The surface in question lies toward the C-terminal end of the target, a Mor transcription activator domain-containing protein from Eubacteriales. It combines helices, a short loop and an extended tail, and offers a mixture of hydrophobic and polar groups to a 94-residue helical minibinder.

Target sequence: MLDGIEINDLPPNQKDIAELIGFENYKKLVCNFGGNNVYIQKEDTLTKNVRNKKIVEMFNGNNYLELSKKFNLTERAIRTIITEELAVKEGEQITLFEIE

Starting binder sequence: SKEEANRAFLKEIVAQAKAKAKNAKKRVAKADKKEAKIIVADLRNNLQSLIDQLEKRLAQPGQSKSFKIRAKRYIVDLRQNKEDALRYFAKKLQ

Backbone model:
């Protein structure tokens, strides 16, 4: 497999990865994804998705200020997140007035 | 069943919201400025009452995930419609 190859045999950018995750785990990456491009997702993107799901789960219909304080976001940001996350499914929304 | 009761509750919220808005549109069309302000304020209070009913039911324990999502969506929608009422009737309320 990769017998006889040591971490110091790796090119510098590969060695950095192997040092971070461990050489045995690096060898698993080569085995499963070698020669392919794999995008490592930005931490902010992953954290934002988890945060937004939790905000919606904690939303009780009225607690915008509580969520603003808890997540250190403006009330406007909280309202936008809730609106976007709750608009997930096709279904009848309540529209009483056609504006324009 | 509880699921059936929740479905009926949500349908009633929508029906009442639509009925109140339709009634307000008819009444404002015939009203002077002073009367229109009263009608629109009353409409917004009625929509707030529906929001309050949704919040109260949402706070009860044992509600399904499906009901919670739908109830929260209706709360957001009704709040938007309270603001839309002001824009819709703006010419009359000036």
């Amino acid at each position: 497999m990769l017998d006889g190859i040591e971490i110091n045999d790796l090119p510098p950018n590969q060695k950095d990865i192997a040092e971070l995750i461990g050489f045995e785990n690096y060898k698993k990456l080569v085995c499963n994804f070698g020669g392919n491009n794999v995008y490592i997702q930005k931490e902010d993107t992953l954290t934002k998705n988890v945060r937004n799901k939790k905000i919606v789960e904690m939303f009780n219909g009225n607690n915008y200020l509580e969520l603003s304080k808890k997540f250190n976001l403006t009330e406007r940001a909280i309202r936008t997140i809730i609106t976007e996350e709750l608009a997930v499914k096709e279904g009848e929304q309540i529209t009483l007035f056609e504006i324009e | 069943s509880k699921e059936e009761a929740n479905r009926a509750f949500l349908k009633e919220i929508v029906a009442q919201a639509k009925a109140k808005a339709k009634n307000a549109k008819k009444r404002v069309a015939k009203a002077d400025k002073k009367e229109a302000k009263i009608i629109v304020a009353d409409l917004r209070n009625n929509l707030q009452s529906l929001i309050d009913q949704l919040e109260k039911r949402l706070a009860q324990p044992g509600q399904s995930k499906s009901f919670k999502i739908r109830a929260k969506r209706y709360i957001v929608d009704l709040r938007q419609n309270k603001e839309d009422a002001l824009r819709y009737f703006a010419k009359k309320l000036q």

All structures and binding effects described here are predicted by computation, and none is measured. Each mutant is compared with its parent, the best design up to that point. Changes are always in the binder, and target residues are identified as such.

## Mutant 1: Lys72Ile/Tyr88Ile

Lys72 and Tyr88 lie in helix 3 and have no assignable contacts, because the starting binder cannot be placed reliably on the target. In the computational model, does Lys72Ile/Tyr88Ile tighten or loosen the complex?

Prediction: It loosens the complex, and the parent stays. The mutant has no reliable placement either, so contacts cannot explain the loss, and neither change can be singled out.

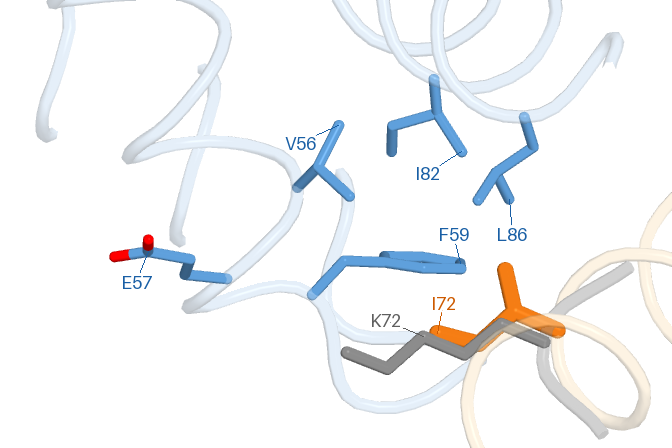
Lys72Ile, with the old side chain in gray, the new one in orange, and target Val56, Glu57, Phe59, Ile82 and Leu86 in blue. In every panel, a dashed line is a polar contact in that particular model; a bond that most other predictions lack is treated as absent in the text.

## Mutant 2: Ala19Gly

Ala19, in helix 1, has no established partner, and glycine removes its methyl group. Should Ala19Gly be considered a gain-of-binding variant?

Prediction: No, binding is about neutral, and the change is dropped. Glycine generally makes a helix less stable, but no clear cost shows while the binder's position is uncertain.

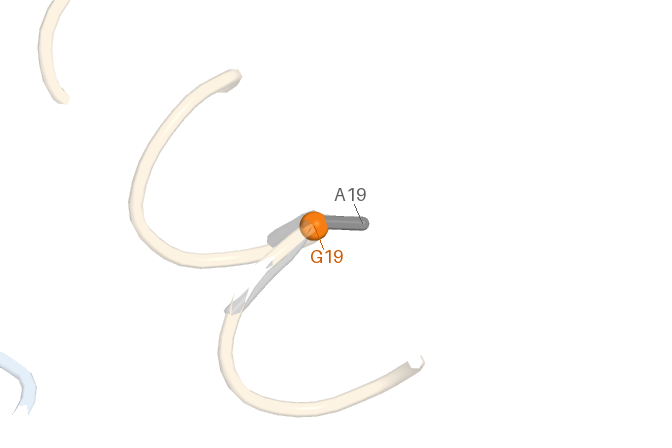
Ala19Gly, with no target residue near enough to draw.

## Mutant 3: Lys11Ala

Lys11 is a long, charged residue in helix 1 with no defined contact. Is Lys11Ala likely to make the binder stickier toward the target?

Prediction: No, likely unchanged. Alanine suits a helix, but this change does not settle the binder on the target, and the parent is retained.

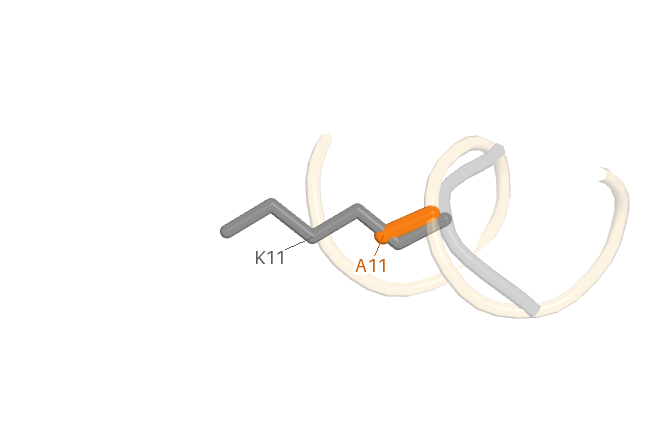
Lys11Ala, with no target residue within drawing distance.

## Mutant 4: Glu55Tyr/Val76Phe

Neither Glu55 in helix 2 nor Val76 in helix 3 has a known partner. Does making both aromatic, with Glu55Tyr/Val76Phe, tighten or loosen the modelled complex?

Prediction: Neither; it is essentially unchanged. The rings add hydrophobic surface without producing a definite binding mode, and neither is kept.

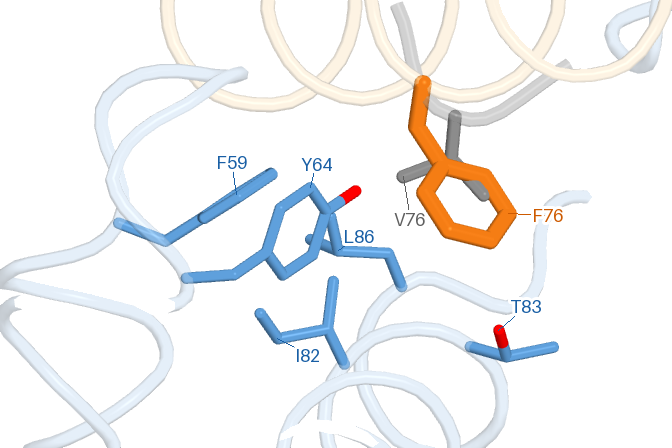
Val76Phe, with target Phe59, Tyr64, Ile82, Thr83 and Leu86.

## Mutant 5: Phe89Trp

Phe89 sits late in helix 3, its contacts undetermined. Should Phe89Trp, which enlarges the ring, count as a gain-of-binding variant?

Prediction: No, binding is roughly neutral. Trp89 does rest against target Phe97, but this aromatic contact appears insufficient to improve the design, so Phe89 stays.

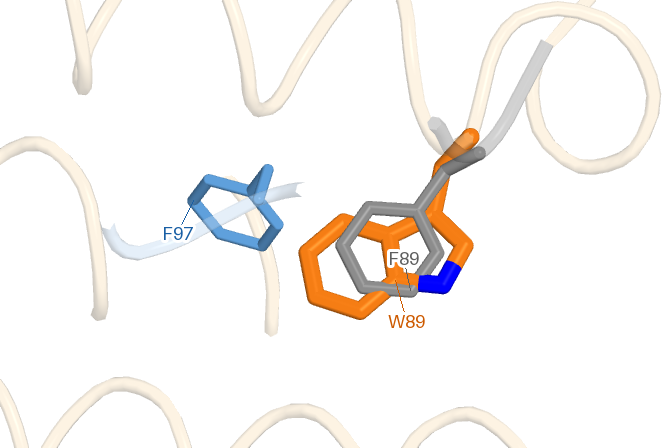
Phe89Trp, with target Phe97.

## Mutant 6: Phe89Pro

The same helix 3 phenylalanine, still without a clear partner in the parent, now becomes proline. Is Phe89Pro likely to make the binder stickier?

Prediction: No, likely about the same, and the change is set aside. Proline tends to disrupt helices, but with neither design docked convincingly there may be little binding to lose.

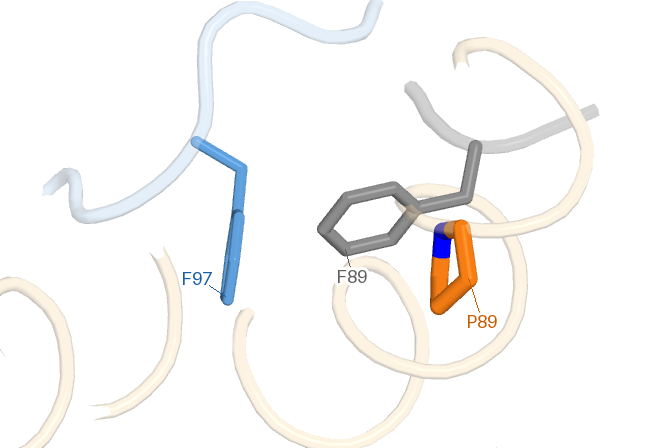
Phe89Pro, with target Phe97.

## Mutant 7: Lys18Gln

Lys18 in helix 1 has no dependable contact in the parent, and glutamine removes its charge while remaining polar. In the model, does Lys18Gln tighten or loosen the complex?

Prediction: Neither; the modelled complex fares much as before. The interface remains unresolved, and Lys18 is retained.

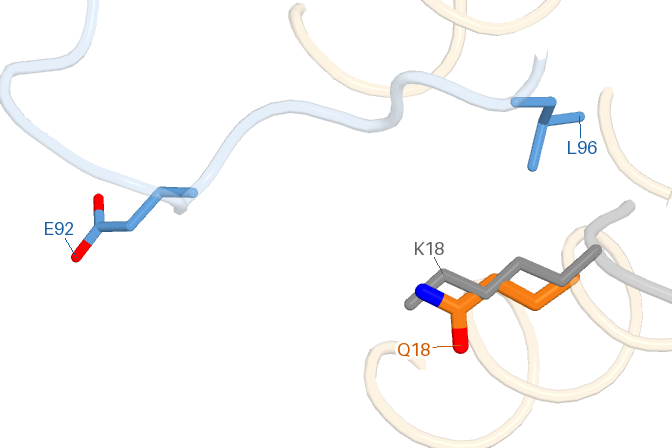
Lys18Gln, with target Glu92 and Leu96.

## Mutant 8: Arg73Val/Ala85Phe

Arg73 and Ala85 both belong to helix 3, and what they touch is unknown. Should Arg73Val/Ala85Phe be considered a gain-of-binding variant?

Prediction: No, it loses binding and is discarded. Valine's weak helix preference or phenylalanine's bulk could be responsible, but the changes come together and there are no trustworthy contacts to explain the result.

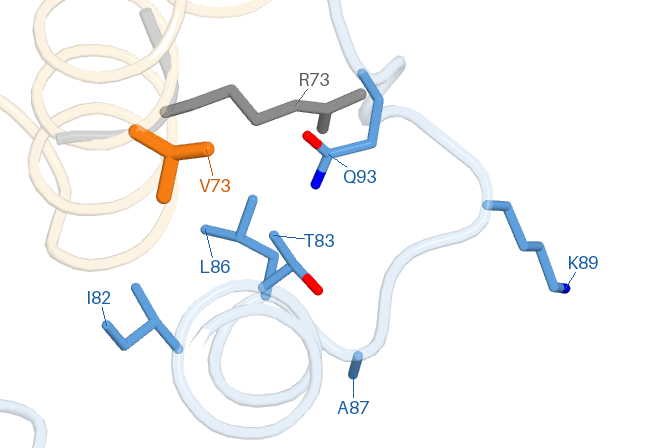
Arg73Val, with target Ile82, Thr83, Leu86, Ala87, Lys89 and Gln93.

## Mutant 9: Ala21Ser

Ala21 in helix 1 has no assigned partner, and serine adds a hydroxyl group. Is Ala21Ser likely to make the binder stickier toward the target?

Prediction: No, likely unchanged. Ser21 touches target Leu96 and hydrogen-bonds to its backbone, but that bond may only repay the cost of removing water from the polar groups. The parent stands.

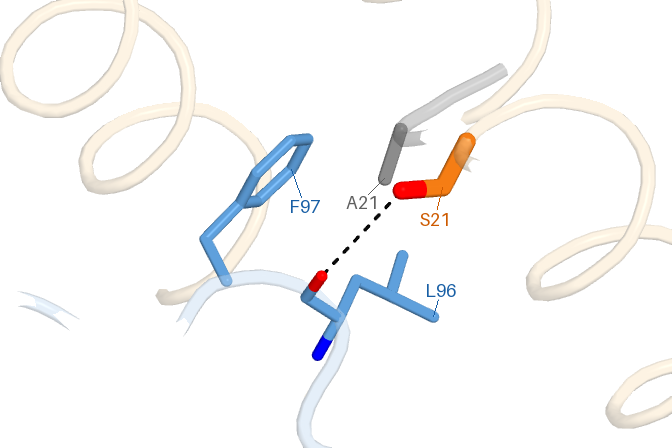
Ala21Ser, with target Leu96 and Phe97.

## Mutant 10: Arg87Glu

Arg87 in helix 3 has no identifiable contact, and glutamate reverses its charge. Does Arg87Glu tighten or loosen the computed complex?

Prediction: Neither; it is about the same. The binder's position is still uncertain, so this says little about the target's charge preferences, and the change is not kept.

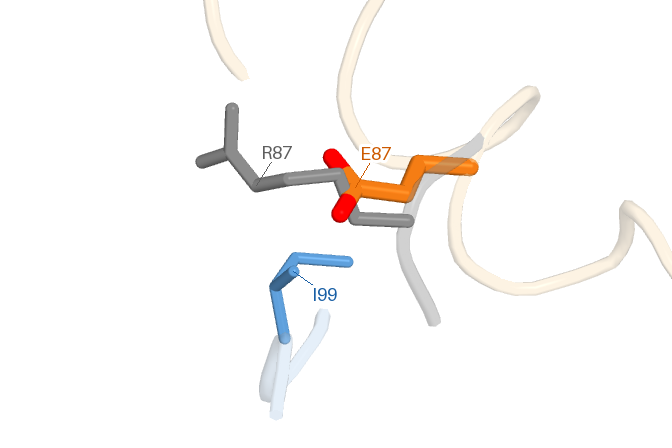
Arg87Glu, with target Ile99.

## Mutant 11: Lys11Ala/Lys20Phe

Lys11 and Lys20 both lie in helix 1, without defined partners in the parent. Should Lys11Ala/Lys20Phe be considered a gain-of-binding variant?

Prediction: Yes, it gains binding by a large margin and becomes the parent. The binder now has a definite placement, with Ala11 against target Thr83 and Phe20 against the target loop of Asn60, Gly61 and Asn62.

Since Lys11Ala alone is neutral, adding Phe20 makes the difference, although it may need Ala11 alongside it. A plausible reason is that a flat ring can lie close to the backbone of a glycine-containing loop, where a flexible, charged lysine would prefer water.

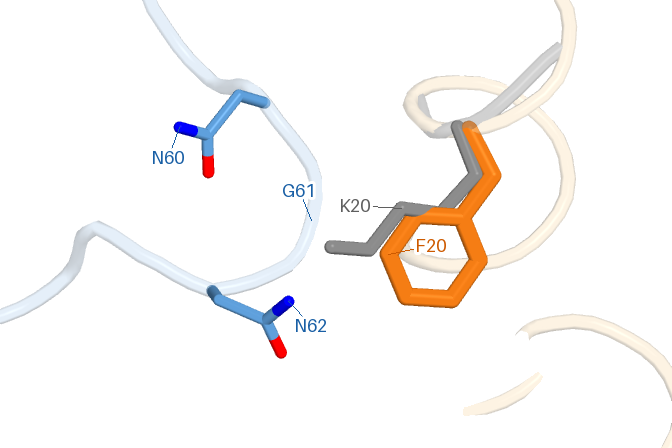
Lys20Phe, with the old binder laid onto the new pose, beside target Asn60, Gly61 and Asn62.

## Mutant 12: Ala15Lys/Tyr74Asn

In the new parent, Ala15 of helix 1 touches target Ile82, Thr83 and Leu86, while Tyr74 of helix 3 touches target Ile94. Is Ala15Lys/Tyr74Asn likely to make the binder stickier?

Prediction: No, likely far less sticky, and the binder loses its reliable placement. Lysine may force bulk and charge against a largely hydrophobic helix face, and asparagine may give up the ring's contact with the target's tail. Their shares of the loss cannot be separated, and both are rejected.

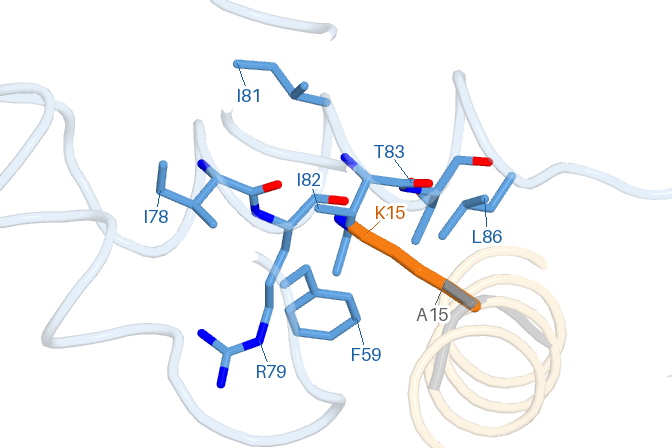
Ala15Lys, with the mutant laid onto the parent's pose, among target Phe59, Ile78, Arg79, Ile81, Ile82, Thr83 and Leu86.

## Mutant 13: Gln16Arg

Gln16 in helix 1 lies against target Phe59 and Gly61 and hydrogen-bonds to the backbone of that glycine. In the model, does Gln16Arg tighten or loosen the complex?

Prediction: It tightens the complex and is carried forward. Arg16 preserves those contacts and adds a hydrogen bond to target Asn62. Its longer reach and additional hydrogen-bond donors probably suit this loop, which is rich in acceptors.

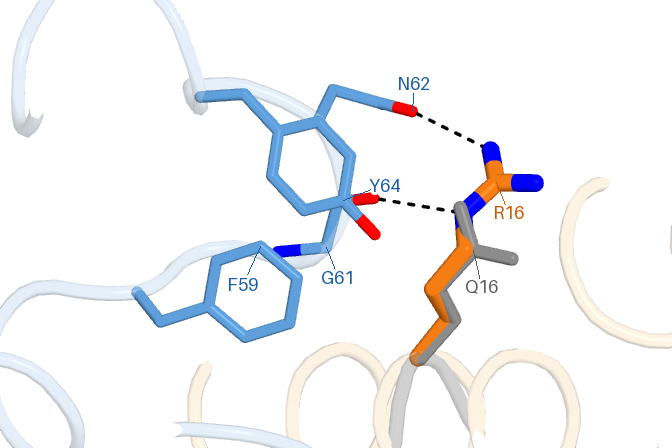
Gln16Arg, with target Phe59, Gly61, Asn62 and Tyr64.

## Mutant 14: Asp77Thr

Asp77 in helix 3 meets target Gln93 and Ile94 and forms a hydrogen bond with the latter's backbone. Does Asp77Thr qualify as a gain-of-binding variant?

Prediction: No, it loses a great deal of binding, so Asp77 stays. Thr77 still touches target Ile94, but the hydrogen bond and the contact with target Gln93 disappear. Elsewhere, binder Lys18 parts from target Leu96, and binder Asp84 from target Phe97. The spread of these losses suggests that aspartate pins the tail in position in a way that the branched, neutral threonine cannot.

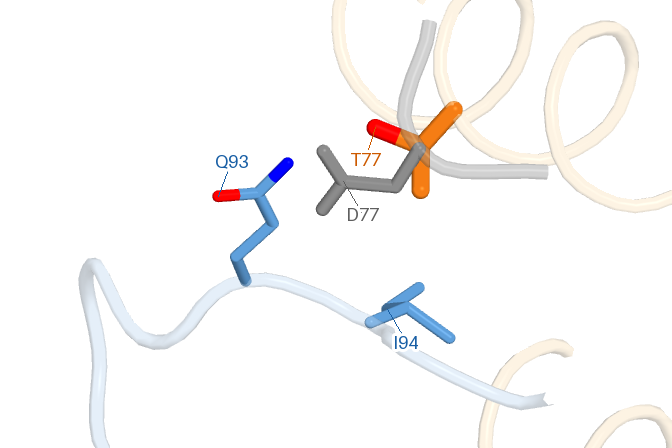
Asp77Thr, with target Gln93 and Ile94.

## Mutant 15: Val14Ser

Val14 in helix 1 makes hydrophobic contact with target Val88 and Ile94. Is Val14Ser likely to make the binder stickier toward the target?

Prediction: Yes, likely stickier, and this mutant becomes the parent. Ser14 keeps both neighbours and adds a hydrogen bond to the backbone of target Val88. Binder Tyr74 now reaches that valine too, and binder Arg70 meets target Glu90 in a salt bridge.

In exchange, binder Arg16 fits less closely against target Gly61, binder Ala19 leaves target Asn60, and binder Lys22 loses its hydrogen bond to the backbone of target Glu57. The smaller, polar serine may let the start of the tail settle closer, outweighing these losses.

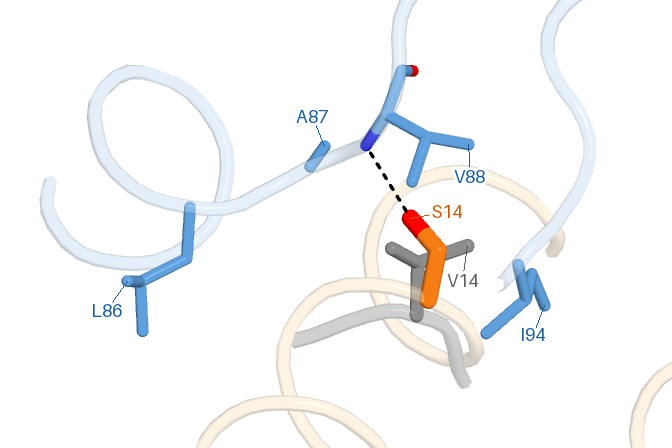
Val14Ser, with target Leu86, Ala87, Val88 and Ile94.

## Mutant 16: Ala15Trp

Ala15 in helix 1 still sits against target Ile82, Thr83 and Leu86. In the computational model, does Ala15Trp tighten or loosen the complex?

Prediction: It loosens the complex greatly, and the parent stays. Trp15 retains those neighbours, reaches target Phe59 and Arg79, and hydrogen-bonds to target Tyr64, while binder Ala19 regains target Asn60. However, binder Ala11, Glu12 and Lys18 lose their close fit against target Thr83, Arg79 and Leu86, respectively. The large ring probably wedges the helices apart, gaining contacts at its neighbours' expense. A need for a small residue here would also fit the loss with Ala15Lys/Tyr74Asn.

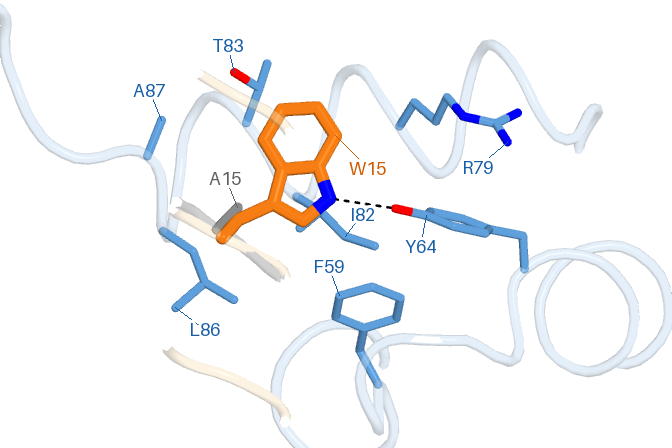
Ala15Trp, with target Phe59, Tyr64, Arg79, Ile82, Thr83, Leu86 and Ala87.

## The resulting design

The best design overall is mutant 15, which carries Lys11Ala/Val14Ser/Gln16Arg/Lys20Phe. It is predicted to bind far better than the starting binder, through a confidently modelled interface.

Final binder sequence: SKEEANRAFLAEISARAKAFAKNAKKRVAKADKKEAKIIVADLRNNLQSLIDQLEKRLAQPGQSKSFKIRAKRYIVDLRQNKEDALRYFAKKLQ

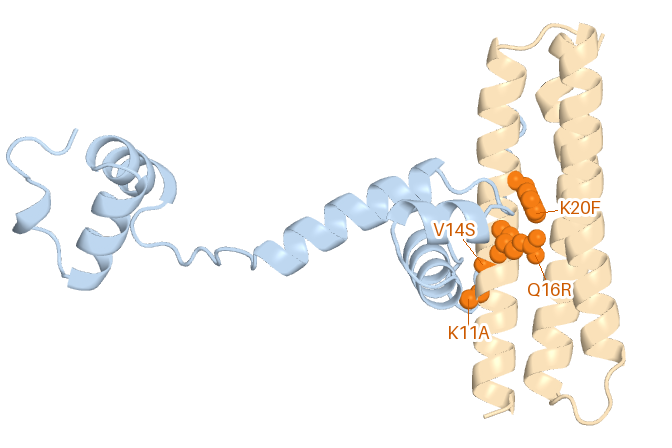
The whole final complex, with the target in pale blue, the binder in pale orange, and side chains that differ from the start as orange spheres.

## What this target wants

Against the target helix bearing Ile82, Thr83 and Leu86, the predictions favor small residues on binder helix 1, above all Ala15. Ala11 fits there too, though it gives no gain alone. Nearby, binder Glu12 forms a salt bridge with target Arg79 and a hydrogen bond with target Tyr64. At the target loop from Phe59 to Asn62, the predictions favor an aromatic ring at binder position 20 and a long hydrogen-bond donor, arginine, at 16.

Along the target's tail, they favor short polar residues that bond to the backbone, namely binder Ser14 and Asp77. In the model, binder Asn81 also bonds to that backbone, and binder Arg70 pairs with target Glu90. Hydrophobic binder residues, including Ala21, Leu43, Leu47, Tyr74, Leu78, Tyr88 and Phe89, receive target Ile94, Leu96, Phe97 and Ile99, though their individual contributions are not established.

The predictions argue against bulk at position 15, possibly against charge there as well, and against giving up the backbone hydrogen bond at 77. They favor side chains that add a contact while leaving helix 1 seated on the target's helix and the tail held in place.